Client: The target is a bacterial HicB-like antitoxin domain-containing protein: MKEYHINIFYSEEDGGYIADIPDLDSCSAFGATPEEALREVERAKAAWIEAAKEAGKPIPPPRYRPVIYQVGR

The starting antibody Fv is: VH: EVQLVESGAEVKKPGSSVKVSCKASGGSFYIYTVSWVRQAPGQGLEWMGRIILMLDSTRYAQKFQGRVTITADESTSTAYMELSSLRSEDTAVYYCARNDLPVGAGALAYWGQGTTVTVSS VL: QSALTQPASVSGSLGQSVTISCTGTSSDIGGYDVRSWYQQHPGKAPNLMIYDTTRASGVSNRFSGSKSGNTASLTISGLQAEDEADYYCSSTRYVLYAVFGGGTKLTVL

Backbone model:
Amino acid sequence: MKEYHINIFYSEEDGGYIADIPDLDSCSAFGATPEEALREVERAKAAWIEAAKEAGKPIPPPRYRPVIYQVGR
Amino acid sequence: EVQLVESGAEVKKPGSSVKVSCKASGGSFYIYTVSWVRQAPGQGLEWMGRIILMLDSTRYAQKFQGRVTITADESTSTAYMELSSLRSEDTAVYYCARNDLPVGAGALAYWGQGTTVTVSS
Amino acid sequence: QSALTQPASVSGSLGQSVTISCTGTSSDIGGYDVRSWYQQHPGKAPNLMIYDTTRASGVSNRFSGSKSGNTASLTISGLQAEDEADYYCSSTRYVLYAVFGGGTKLTVL
């Protein structure tokens, strides 16, 4: 089974790292380090899935693919 | 039918604190985001902060950092917003609102009726 | 200032259409992507009208949302007197916090 894609990046405005799961609407977390942000978004993912089940909402399958730009000539 | 009922109007002196409650009926807060939004007379909507109980997560707008505390009690489906060191500029209507989708998804679909807080000497 | 820019006021005649704009920033995860619109009548709580481009439950089909680049638009067709209200756009930054636009007062002539 394919895993959910996770974006992790530094946010200058928020002064730390953001982890985001594109397939799950508004499933994101913050951490002072990339490792903390990853840990927190894994908690958010588990909570998001459990909350969707409790609310009877569909759980989107992992389908997101990042856009890869070619750099060069 | 989710309904959010807030506590009654308050008149406060500068330097004091206010705690507004927001009770959900027909639904709960546990898996949803609950936000607090205020509106001073003649002004626009100003987001203050939010809580997500399932994640044990709170966030506050920078403007209110250190003065606002948002809590919730899952067993009573009640959220609270406490604002300390009140000033005349804090005179406003304070709304609670809940998202329509779980864990921060969606938009603020359910709103309380608003609580008027008046800060005067 | 808000990260979301709305005109302070717009006006239109009964039966006509009006469009209210709201400009955020990039729709990339680090930007201020406009996601929702709210209507507020005097003395009342805001009411959700549009999320992304989808009408909220119970909202008249005279209200529609669209987006081009970093600008979201709320269009109200067949203006009625009851549409006279304040309208707010909103963005949520990756569940950390939300912001509202400054609001637009719609006057129906």

Consultant: All structures and binding outcomes here are computational predictions, and none has been measured.

Client: Numbering each chain sequentially, what does light-chain Y94→G do?

Consultant: Predicted binding is weaker. This CDR-L3 tyrosine rests against target I18, and glycine leaves no side chain to cover it. That may be the cost, but the mutant has no reliable modelled placement. The start remains the parent, the best design so far.

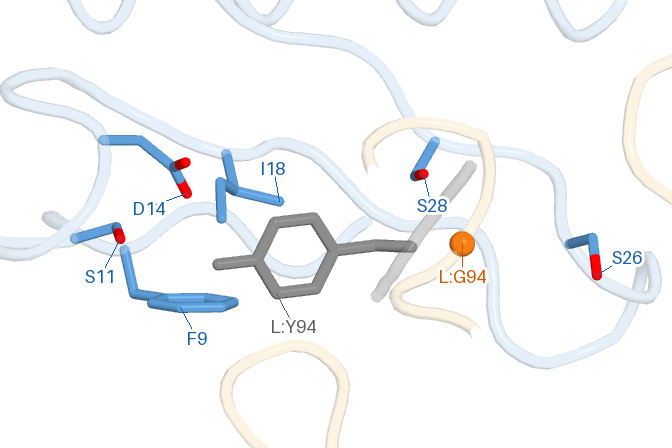
Light-chain Y94→G near target F9 and I18, with the old side chain gray, the new residue orange and target residues blue. Dashes in these pictures mark polar contacts in a single prediction; the text goes by what most predictions agree on, which may be fewer bonds.

Client: What about light-chain Y51→W + R93→N?

Consultant: Predicted affinity falls. Light-chain Y51, in the framework, hydrogen-bonds to target D25, while light-chain R93 forms salt bridges with target E13 and D14. The swaps remove a hydroxyl and a positive charge. Either could matter, and the new contacts are uncertain.

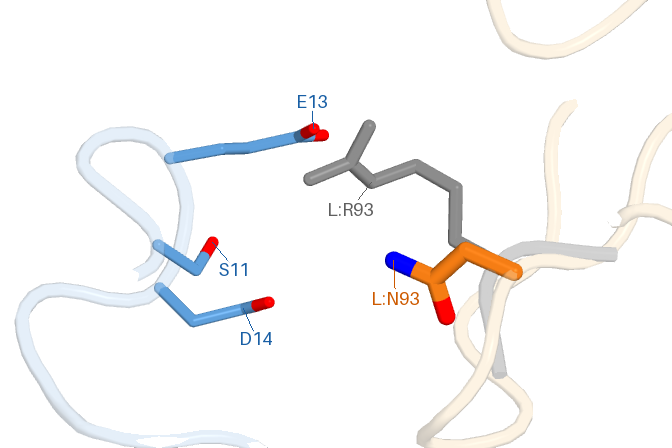
Light-chain R93→N beside target S11, E13 and D14.

Client: And light-chain R35→N?

Consultant: It scores below the parent. This CDR-L1 arginine forms a salt bridge with target D25, which short, neutral asparagine cannot reproduce. That is the likely cause, though where the mutant sits is unclear.

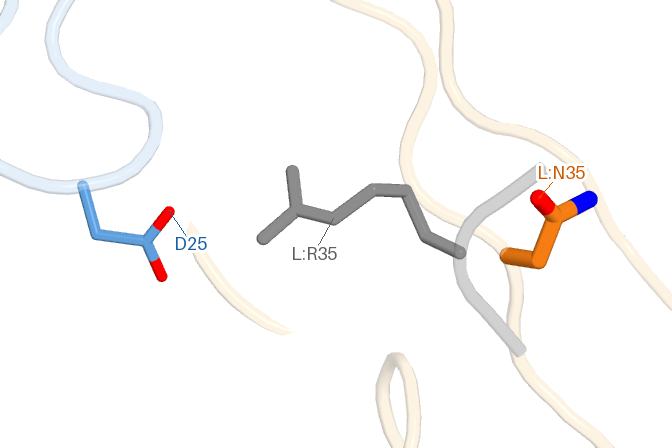
Light-chain R35→N with target D25.

Client: How does heavy-chain I31→V fare?

Consultant: It is predicted to be harmless, with no gain to carry forward. The CDR-H1 isoleucine lies against target helix residues A51 and E54. The smaller valine keeps only A51, and heavy-chain M54 loses contact with target E50, so some of this packing seems dispensable.

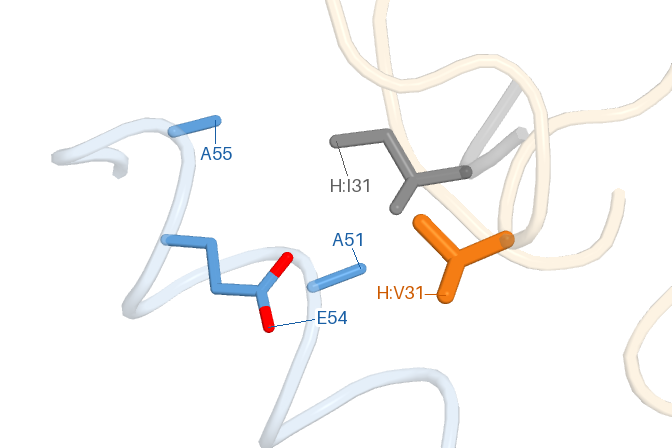
Heavy-chain I31→V near target A51, E54 and A55.

Client: What happens with heavy-chain G106→N + light-chain Y32→W?

Consultant: Predicted affinity is about unchanged, so the parent stays. Light-chain Y32 packs against and hydrogen-bonds to target E13, whereas tryptophan only grazes it. Heavy-chain position 106 goes from brushing target D25 to brushing S26, and heavy-chain P102 gains contact with target W48. Gains and losses may cancel.

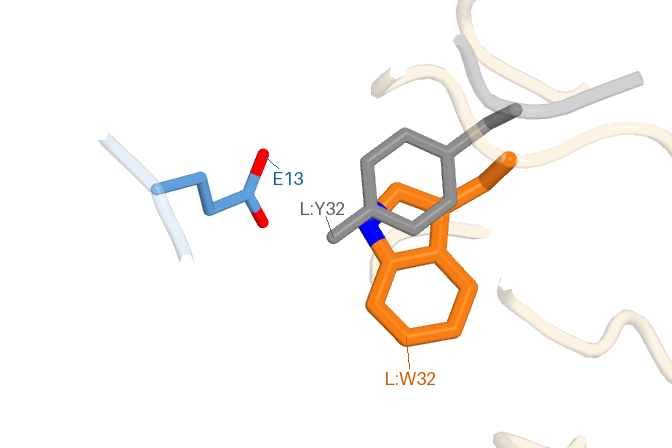
Light-chain Y32→W beside target E13.

Client: And light-chain R35→Q?

Consultant: Predicted affinity decreases, and no dependable bound arrangement emerges. Glutamine is longer than asparagine but equally uncharged, so both results suggest that target D25 favors a positive partner.

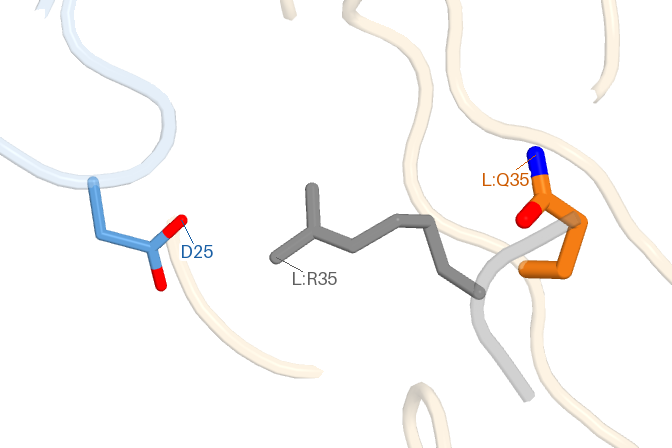
Light-chain R35→Q with target D25.

Client: What does light-chain R93→Y do?

Consultant: It is predicted to be harmful. Tyrosine can form hydrogen bonds, but cannot replace the salt bridges to target E13 and D14. The mutant's geometry is uncertain, yet this lone swap suggests that the arginine matters in itself.

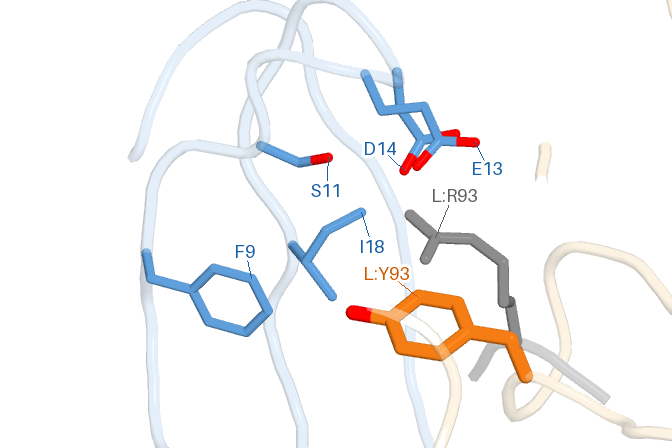
Light-chain R93→Y superimposed on the parent's pose, near target S11, E13 and D14.

Client: How about heavy-chain A105→V + light-chain Y94→D + L96→H?

Consultant: Predicted binding is weaker. In the parent, these residues touch target D25, I18 and F30, respectively. Valine adds bulk, while aspartate and histidine bring polar groups to hydrophobic partners. With combined swaps and no trustworthy modelled complex, none can be singled out.

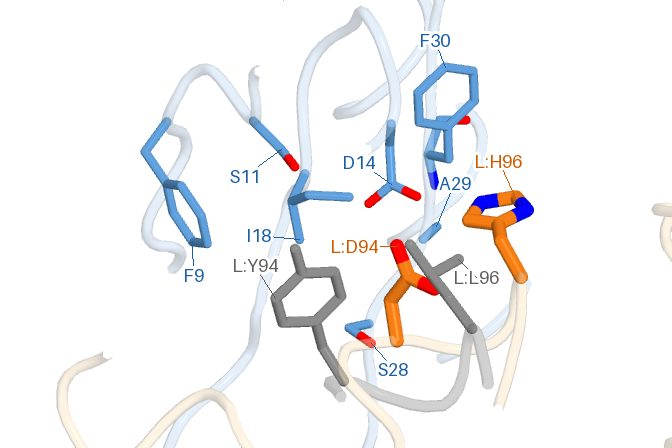
Light-chain Y94→D + L96→H near target I18 and F30.

Client: And heavy-chain A105→S + light-chain Y94→N?

Consultant: It scores about level with the parent and is not kept. Where alanine packed against target D25, serine's hydroxyl hydrogen-bonds to that residue's backbone. Asparagine still touches target I18, so light-chain position 94 apparently can do without a ring, at least alongside this serine.

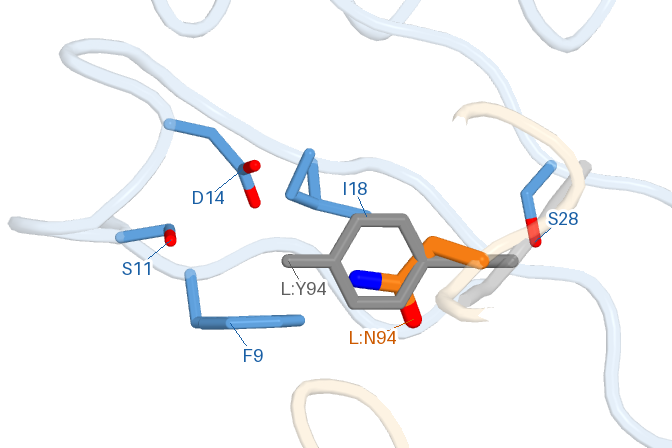
Light-chain Y94→N near target F9, I18 and S28.

Client: What of heavy-chain I31→K + A105→H + light-chain Y94→H?

Consultant: Predicted affinity falls. Heavy-chain I31 met target A51 and E54, heavy-chain A105 met target D25, and light-chain Y94 met target I18. Added charge, bulk or polarity could disturb that packing, but the mutant cannot be placed well enough to say which.

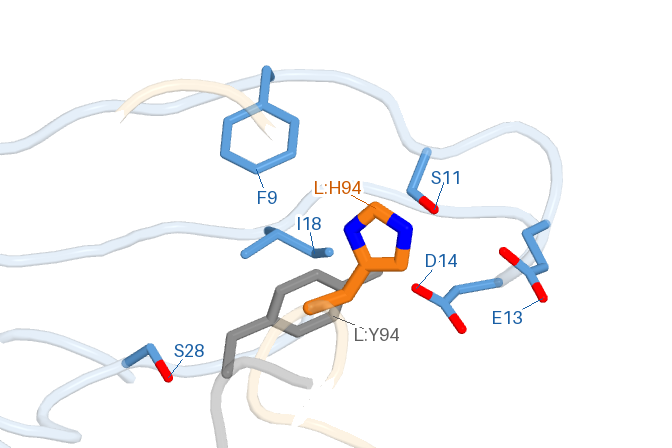
Light-chain Y94→H near target F9, D14 and I18.

Client: What does heavy-chain Y30→R do?

Consultant: Predicted affinity rises sharply, and this mutant becomes the parent. The tyrosine had no consistent target contact, while arginine forms salt bridges with target E50 and E54. These glutamates lie a helical turn apart, which probably suits a long, positive side chain. Light-chain Y94 also gains contact with target D20.

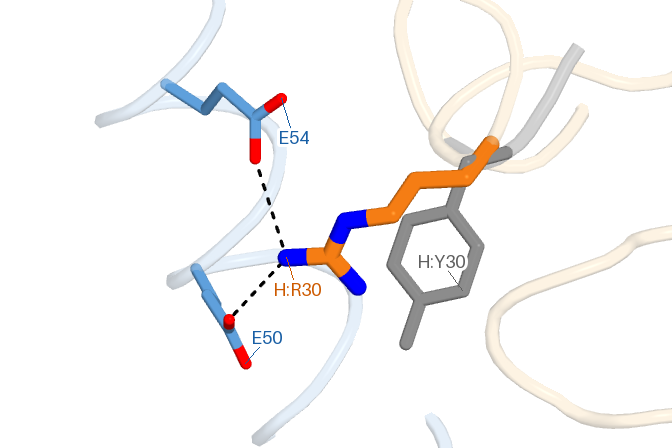
Heavy-chain Y30→R with target E50 and E54.

Client: And light-chain V95→M?

Consultant: Predicted binding is much the same, so valine stays. Both residues touch target S26 and form a backbone hydrogen bond to target S28. Methionine adds packing against target C27 and S28, but light-chain Y94 loses target D20, perhaps offsetting it.

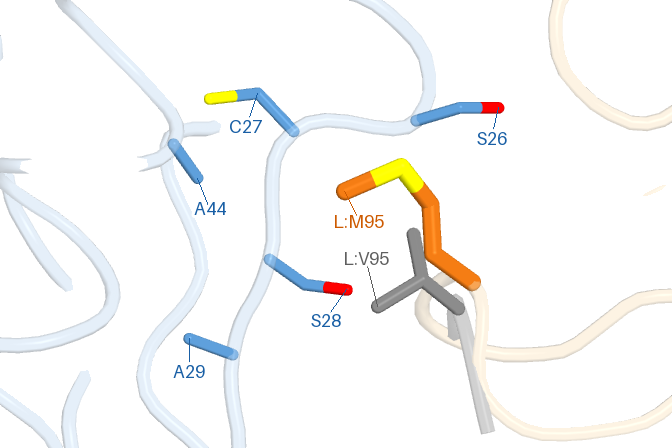
Light-chain V95→M beside target S26, C27 and S28.

Client: How about light-chain V95→A + L96→I?

Consultant: Predicted binding is stronger, and both swaps join the parent. Alanine keeps target S26 but loses the backbone hydrogen bond to S28. Isoleucine packs against target I18, where leucine met D14 and F30, and light-chain Y97 loses its hydrogen bond to target D14. A better hydrophobic fit is possible, but the contacts do not readily explain the gain, and neither swap is isolated.

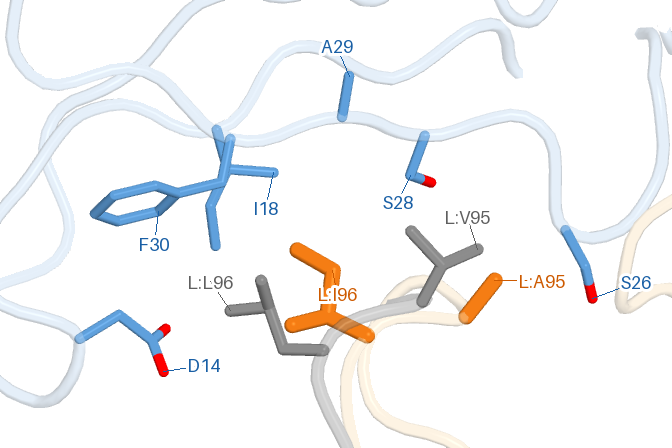
Light-chain V95→A + L96→I near target I18, S26 and F30.

Client: What happens with heavy-chain M54→N?

Consultant: It scores below the parent, so methionine stays. That CDR-H2 side chain lies across target A47, E50 and A51, whereas asparagine hydrogen-bonds to the A47 backbone. Heavy-chain G104 gains a backbone hydrogen bond to target D25, but heavy-chain P102 loses target A51 and A52, and heavy-chain V103 loses target W48. The polar bonds seem not to repay the lost helix packing.

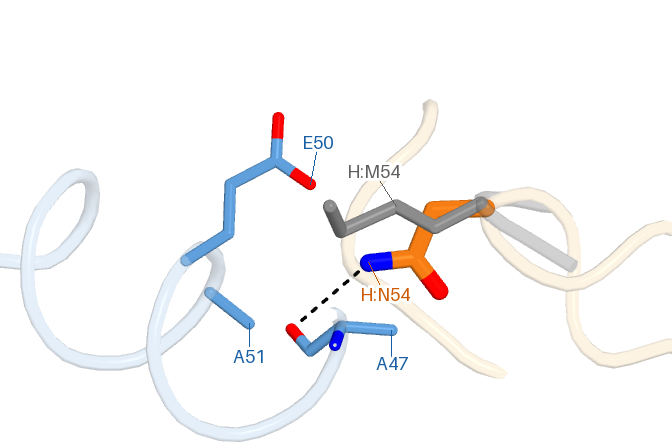
Heavy-chain M54→N beside target A47, E50 and A51.

Client: And heavy-chain L101→M + G106→E + light-chain Y94→W?

Consultant: Predicted affinity increases, and all three swaps are kept. Tryptophan retains tyrosine's packing against target F9, I18 and D20 and its backbone hydrogen bond to S28. Both heavy-chain positions were marginal: 101 goes from skimming target D25 and K57 to just D25, and 106 loses its faint touch on target D25 and S26.

Elsewhere, light-chain R93 gains packing against target D14, while light-chain Y32 loses packing against target E13. Light-chain D28 hydrogen-bonds to the target E12 backbone but approaches the like-charged E13. The larger ring may cover its patch better, though no single swap can take the credit.

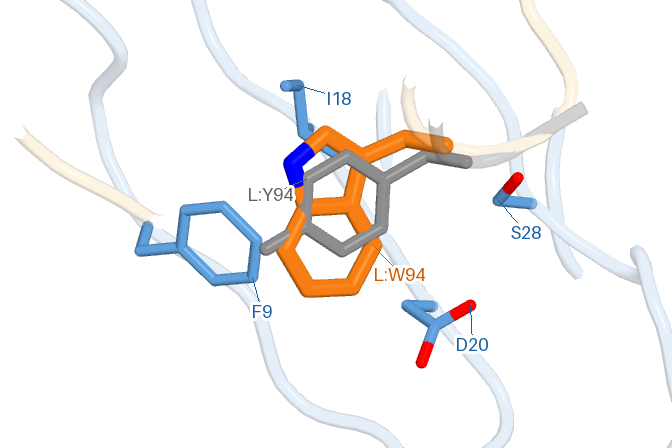
Light-chain Y94→W with target F9, I18, D20 and S28.

Client: Which design ranks highest overall?

Consultant: That mutant, with predicted binding far stronger than the start. It carries heavy-chain Y30→R + L101→M + G106→E and light-chain Y94→W + V95→A + L96→I: VH: EVQLVESGAEVKKPGSSVKVSCKASGGSFRIYTVSWVRQAPGQGLEWMGRIILMLDSTRYAQKFQGRVTITADESTSTAYMELSSLRSEDTAVYYCARNDMPVGAEALAYWGQGTTVTVSS VL: QSALTQPASVSGSLGQSVTISCTGTSSDIGGYDVRSWYQQHPGKAPNLMIYDTTRASGVSNRFSGSKSGNTASLTISGLQAEDEADYYCSSTRWAIYAVFGGGTKLTVL

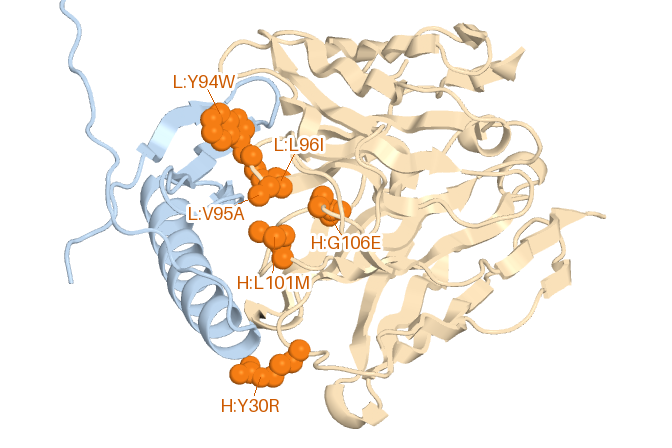
The whole final complex, with the target pale blue, the binder pale orange and side chains that differ from the start as orange spheres.

Client: What does this target want from a binder?

Consultant: The predictions favor arginines facing its acidic patches: heavy-chain R30 at target E50 and E54, light-chain R35 at target D25, and light-chain R93 at target E13 and D14.

They also favor nonpolar cover for the target helix around A47, W48 and A51, supplied by heavy-chain M54 and V103, with isoleucine or valine at heavy-chain 31. Over the target strand residues F9, I18 and F30, the best design places light-chain W94 and I96 with a small A95 between them, although the evidence for these comes from combined swaps.

They argue against neutral replacements for light-chain R35 or R93, glycine at light-chain 94, and a short polar residue at heavy-chain 54. Extra contact alone, as with light-chain M95, need not raise predicted affinity.